A binder at this site faces a mixed chemical surface: one target helix displays aromatic and aliphatic side chains next to polar and acidic ones, and all of them need compatible neighbours. The target is a cobalamin B12-binding domain-containing protein from Actinomycetes, possibly a single domain of it, and the binder is a helical minibinder of 94 residues. Nothing here is measured: structures and binding effects alike come from computational prediction.

Target sequence: MNVYETGGTRPTALLAGPPSDAHTWNLLYLQLLMTELGWQVSNLGPCTPVRLLVAESARCAPDLVVISTVNGHGYHEGLTLIRSLRREAHLRDTPIVVGGKLGIDGPDDGSRLKRLRDAGYDDVFDGDGQVPRFQVLLDSLRHHARRQASPAPAVR

Starting binder: MPFHKEFIRKFFKGAAERREAAKILAEFEENSPPEDRELMEKALKILDAEAEGKSLEEAIAAQGVTRREFRIFLKSKGGRTLARVMDIVARSNQ

Predicted complex (target, then binder):
């Protein structure tokens, strides 16, 4: 029996590329990975306007928002984006993460990672080497969501 | 005619972009074993079906592969090759 197909509701995620990023391959990969790990993913696609991301998160109340960008503008655009998102009451406590090619994993730029987290990202995944750590986050969040979900109790 | 030529004609508007994409896919075809070429062709058909409005799950299933197999492909040499092709599409949208 597949554990991911039994018990409680599946956790949900919004997945999006920021407004300036037209790349789709990174989103496709993440959608497949997250789905394999038991997440129900709504992939909003590349070039997602901030207003669309805000509206969709209000409509579906996701357990996680994932921003992925590989076009080289991700640090500055990521800062602008998270500030807008955290102004929304429905997103104050929602986990929001950003990843891809952000250009902040060099030895002399730990300050950019700190600025992104201080601005409101719960985690930051810069570079292809971060995929295993992203999987750990997904498993942790899915595990917490399953403990909070109440499947119909067995008649005892 | 191999499906990658049809994919290029459909997904690219300019002659220069088509030539660049065709060169990349032809090099992969020339330098890869038959199994990898078959999987690349399935991947191209998955993307084509999705562009025509099929869900990703429907498109993958129609090619007789699982989500896991397709995800693993995306990180393989074939998937990296496809990523280079799709970068050309992203540039053409700017």
């Amino acid at each position: 029996m597949n554990v991911y197909e039994t018990g409680g509701t599946r956790p949900t995620a919004l997945l999006a590329g920021p407004p300036s990023d037209a790349h789709t391959w990174n989103l496709l990969y993440l959608q497949l990975l997250m789905t394999e790990l038991g997440w129900q993913v709504s992939n909003l696609g590349p070039c997602t306007p901030v207003r669309l991301l805000v509206a969709e998160s209000a409509r579906c109340a996701p357990d996680l928002v994932v921003i992925s960008t590989v076009n080289g503008h991700g640090y500055h655009e990521g800062l602008t984006l998270i500030r807008s998102l955290r102004r929304e009451a429905h997103l104050r406590d929602t986990p929001i993460v950003v990843g891809g090619k952000l250009g902040i994993d060099g030895p002399d730029d730990g300050s950019r990672l700190k600025r992104l987290r201080d601005a409101g990202y719960d985690d930051v995944f810069d570079g292809d080497g971060q995929v295993p750590r992203f999987q750990v986050l997904l498993d942790s969040l899915r595990h917490h969501a399953r403990r909070q979900a109440s499947p119909a109790p067995a008649v005892r | 005619m191999p499906f990658h030529k049809e994919f290029i004609r459909k997904f690219f508007k300019g002659a220069a972009e088509r030539r660049e994409a065709a060169k990349i896919l032809a090099e992969f075809e020339e330098n890869s074993p038959p199994e990898d070429r078959e999987l690349m062709e399935k991947a191209l058909k998955i993307l084509d079906a999705e562009a025509e409005g099929k869900s990703l799950e429907e498109a993958i299933a129609a090619q007789g592969v699982t989500r896991r197999e397709f995800r693993i492909f995306l990180k393989s040499k074939g998937g990296r090759t496809l990523a280079r092709v799709m970068d050309i599409v992203a540039r053409s949208n700017q």

Each candidate makes one replacement in the baseline, the best design so far.

With F to S at binder position 70, predicted recognition of the target is far poorer. F70, in helix 5, lies against the target's L28 and L32, whereas the serine candidate cannot be placed reliably. A small hydroxyl side chain probably leaves those leucines uncovered.

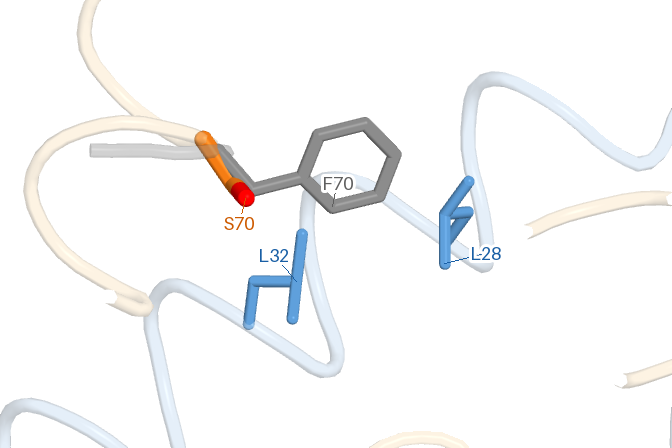
F to S at position 70, overlaid on the earlier pose near target L28 and L32, with the old side chain gray, the new one orange and target residues blue. Only one of the repeated predictions is pictured each time, with dashes for its possible hydrogen bonds; some don't hold up in repeat predictions, and the text doesn't count them.

Following L to A at position 74, the binder is expected to bind far less tightly. L74, a turn along helix 5, meets target L28 and Y29. With alanine the binding mode becomes uncertain, suggesting that a methyl group cannot fill the space.

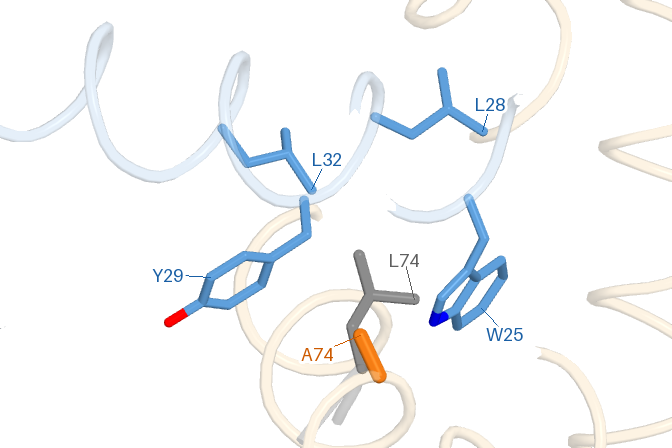
L to A at position 74, with target W25, L28, Y29 and L32.

A to G at position 83 is a predicted improvement on the baseline. A83, in helix 6, rests on target W25; glycine only grazes it, while the binder's M86 gains contact with the ring. Removing the methyl may let the tryptophan settle against the helix. G83 is carried forward.

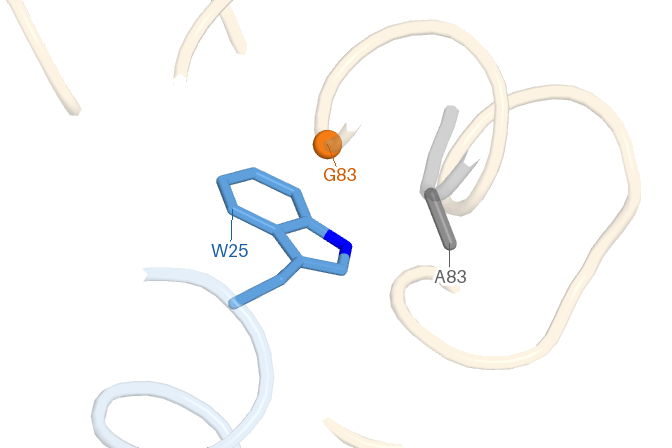
A to G at position 83, with target W25.

Between the baseline and the candidate with E to K at position 50, neither is clearly the better binder in the prediction. E50, in helix 3, only brushes target Q31, and lysine finds no lasting partner. Charge seems to matter little at this edge, and E50 stays.

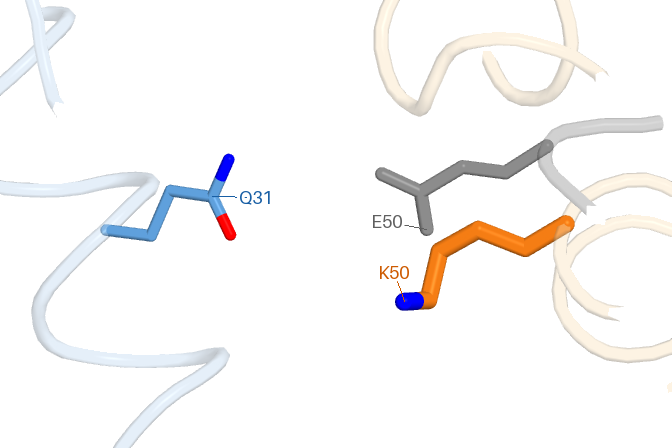
E to K at position 50, with target Q31.

With F to W at position 70, computed affinity is far lower than the baseline's. The phenyl contact with target L28 and L32 gives way to an uncertain binding mode. Tryptophan is also aromatic, so its larger size or different shape is the likely problem.

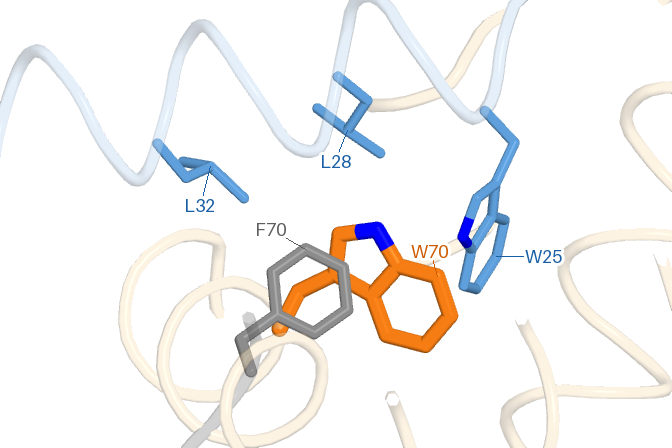
F to W at position 70, with target W25, L28 and L32.

R to I at position 67 sends predicted binding sharply up. In this baseline R67, in helix 5, touches target L32, T35 and E36 but forms no salt bridge. Isoleucine keeps L32 and E36, plausibly covering the leucine with a compact hydrocarbon in place of a flexible, charged chain. I67 joins the baseline.

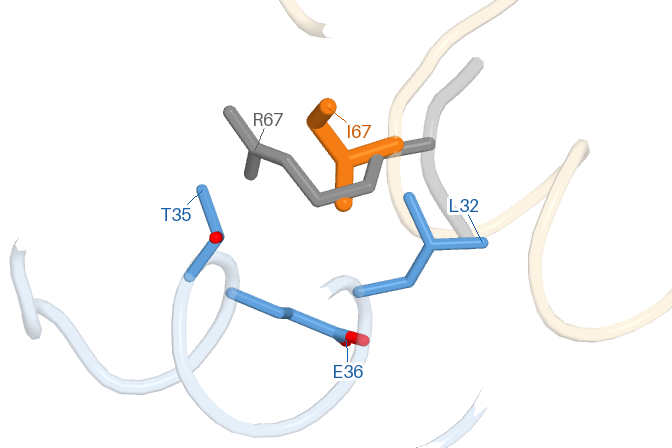
R to I at position 67, with target L32, T35 and E36.

In the candidate with Q to V at position 94, predicted recognition is essentially intact. The binder's terminal glutamine skims target A22 and C47, and valine makes no persistent contact. This loop end appears to contribute little, and Q94 remains.

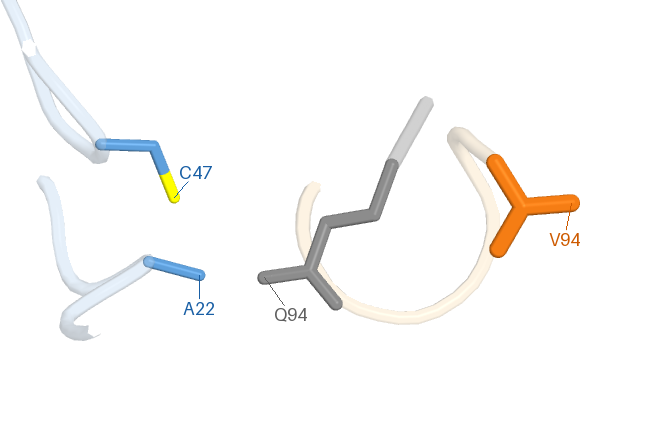
Q to V at position 94, with target A22 and C47.

After I to L at position 67, the binder is expected to bind about as tightly as the baseline. Contact shifts from target L32 and E36 to T35. Either aliphatic isomer seems acceptable, so the earlier gain may owe more to shedding arginine than to one particular contact. I67 is retained.

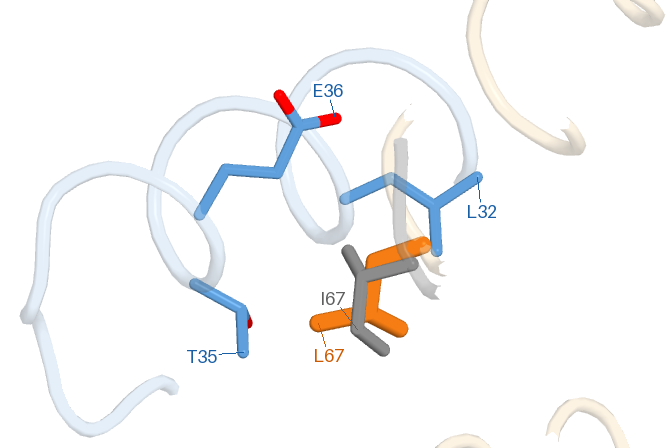
I to L at position 67, with target L32, T35 and E36.

R to L at position 71 is a large predicted regression. R71, in helix 5, lies along target Y29, L32 and L33, hydrogen-bonds to Y29 and forms a salt bridge with E36. Leucine touches all these residues but can make neither polar interaction. The binder's R68 also loses its contact and salt bridge with E36, and its G79 loses a backbone hydrogen bond to W25. Nonpolar contact alone apparently cannot hold this network together.

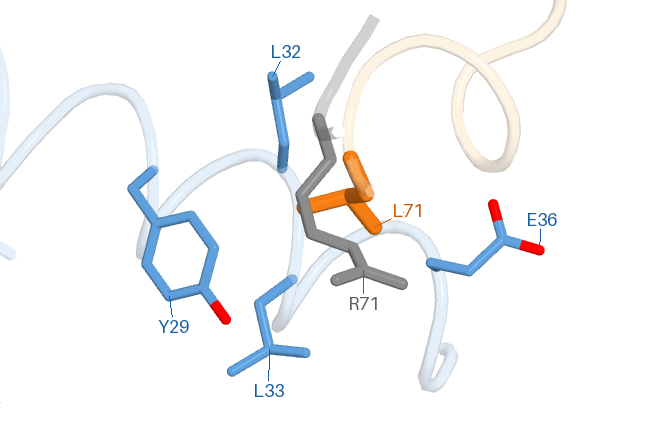
R to L at position 71, with target Y29, L32, L33 and E36.

Of the baseline and the candidate with G to A at position 83, the better predicted binder is the baseline. Restoring the methyl restores direct contact with target W25, yet gives a poorer design. This agrees with the earlier result and suggests that the ring needs room here.

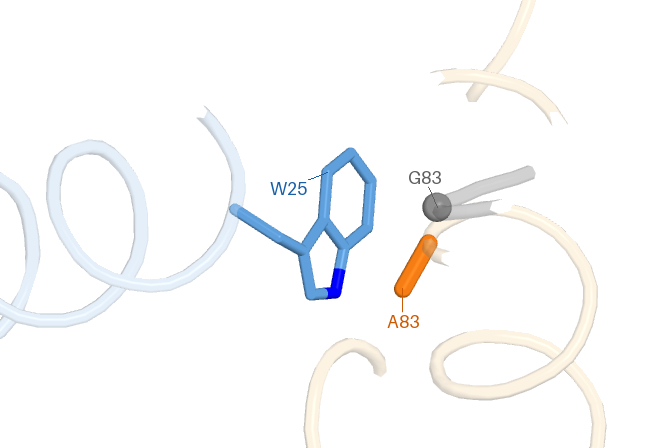
G to A at position 83, with target W25.

With L to F at position 74, modelled affinity is about the same. L74 now reaches target W25, L28, Y29 and L32, and phenylalanine reaches the same set, while the binder's I67 picks up T35. Extra bulk seems tolerated without benefit, so L74 stays.

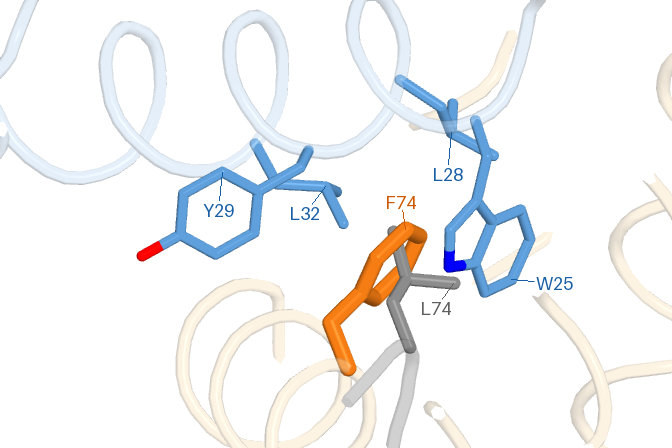
L to F at position 74, with target W25, L28, Y29 and L32.

R to N at position 71 takes predicted binding steeply down. Arginine's links to target Y29, L32, L33 and E36 give way to a complex that cannot be modelled with confidence. Asparagine is polar but short and neutral; taken with the leucine result, this points to a need for both reach and positive charge.

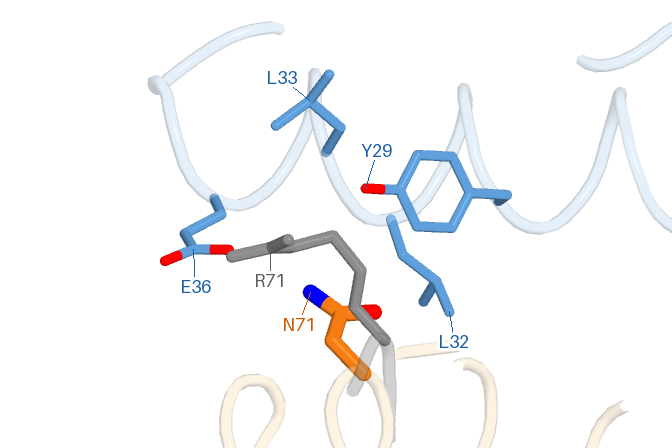
R to N at position 71, overlaid on the earlier pose, with target Y29, L32, L33 and E36.

With L to S at position 74, predicted recognition is much poorer. Leucine sits among target W25, L28, Y29 and L32, but serine yields no dependable binding mode. Like alanine, it probably offers too little nonpolar surface.

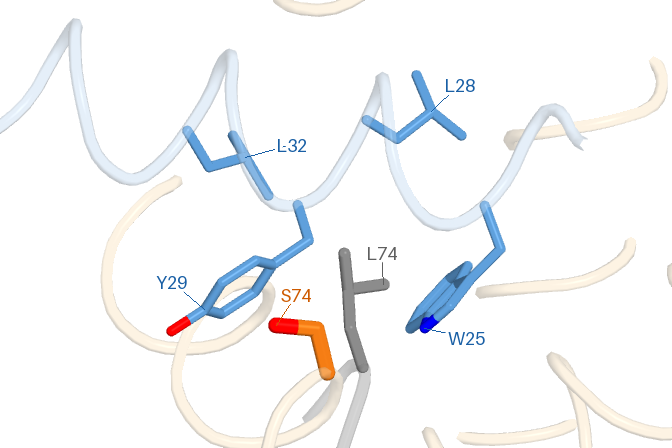
L to S at position 74, with target W25, L28, Y29 and L32.

Following E to I at position 57, the binder should bind roughly as tightly as before, according to the prediction. E57, in helix 4, leans on target T35, which isoleucine hardly reaches. That contact looks dispensable, though the baseline keeps E57.

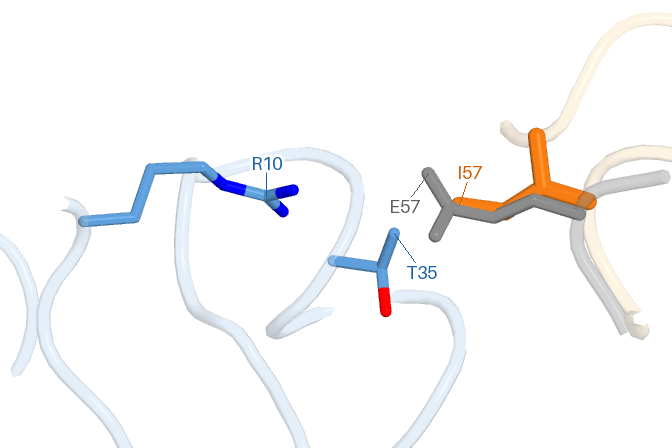
E to I at position 57, with target R10 and T35.

L to V at position 74 is a computed improvement on the baseline. Valine keeps target W25, L28 and Y29, gives up L32, and gains a backbone hydrogen bond to W25. The shorter branched side chain may allow a closer approach while supplying the hydrophobic bulk that alanine and serine lack. V74 is carried forward.

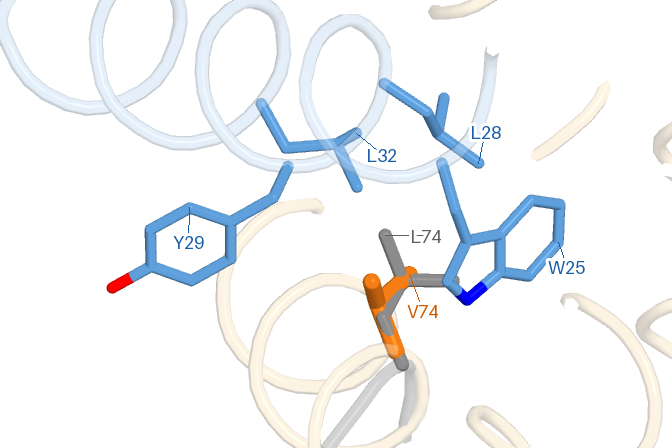
L to V at position 74, with target W25, L28, Y29 and L32.

Between the baseline and the candidate with F to M at position 70, the baseline is by far the better predicted binder. Methionine keeps target L32 but loses L28. Alongside serine and tryptophan, this suggests that spanning both leucines depends on the size and shape of the phenyl ring.

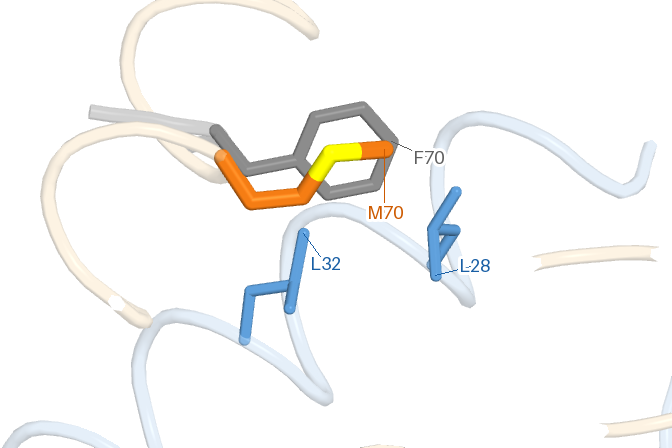
F to M at position 70, with target L28 and L32.

With A to V at position 90, expected affinity is about unchanged. A90, in helix 6, sits against target A22; valine makes only glancing contact with A22, T24 and P46. Elsewhere the binder's E57 gains a salt bridge with target R10, without a net advantage, and A90 stays.

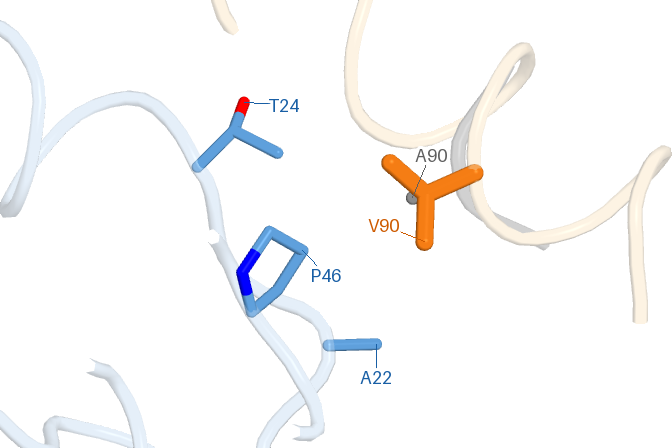
A to V at position 90, with target A22, T24 and P46.

R to Q at position 80 leaves predicted binding flat. Both side chains, in helix 6, merely skirt target W25, so the charge appears unimportant. The salt bridge from binder E57 to target R10 appears again without a clear gain, and R80 is kept.

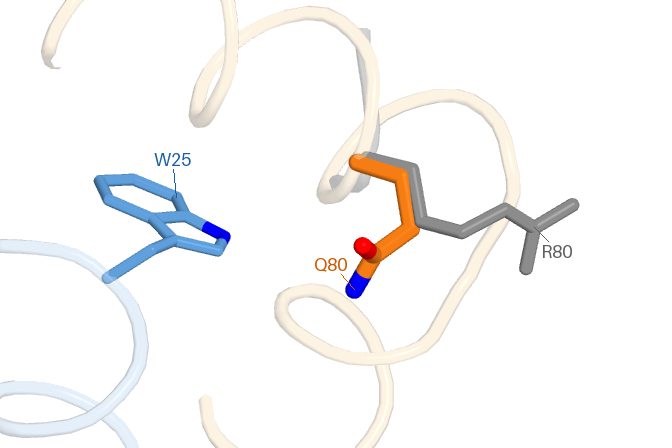
R to Q at position 80, with target W25.

The best design overall combines A to G at position 83, R to I at position 67 and L to V at position 74. It has a confidently modelled interface and is predicted to bind far better than the start.

Final binder: MPFHKEFIRKFFKGAAERREAAKILAEFEENSPPEDRELMEKALKILDAEAEGKSLEEAIAAQGVTIREFRIFVKSKGGRTLGRVMDIVARSNQ

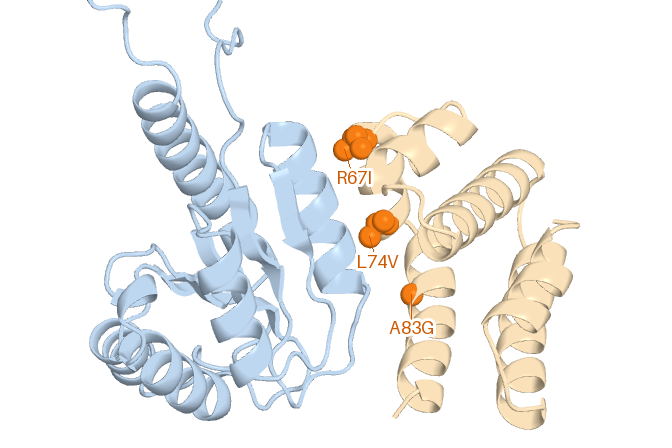
The final complex, with the target pale blue, the binder pale orange and side chains that differ from the start as orange spheres.

The predictions favor a binder whose helix 5 matches the target's hydrophobic strip closely. Position 70 wants phenylalanine across target L28 and L32; serine, methionine and tryptophan are all to be avoided. Position 74 wants a hydrophobic side chain larger than alanine against target W25, L28 and Y29, with valine ahead of leucine and phenylalanine. Position 67 does better with isoleucine or leucine than with arginine. Position 71, by contrast, should keep arginine rather than leucine or asparagine, pairing with target E36 alongside the binder's R68.

Target W25 is best given room by glycine at binder position 83, with the binder's L47, L82 and M86 around the ring and backbone hydrogen bonds from V74 and G79. The replacements tried at peripheral positions 50, 57, 80, 90 and 94 make little predicted difference.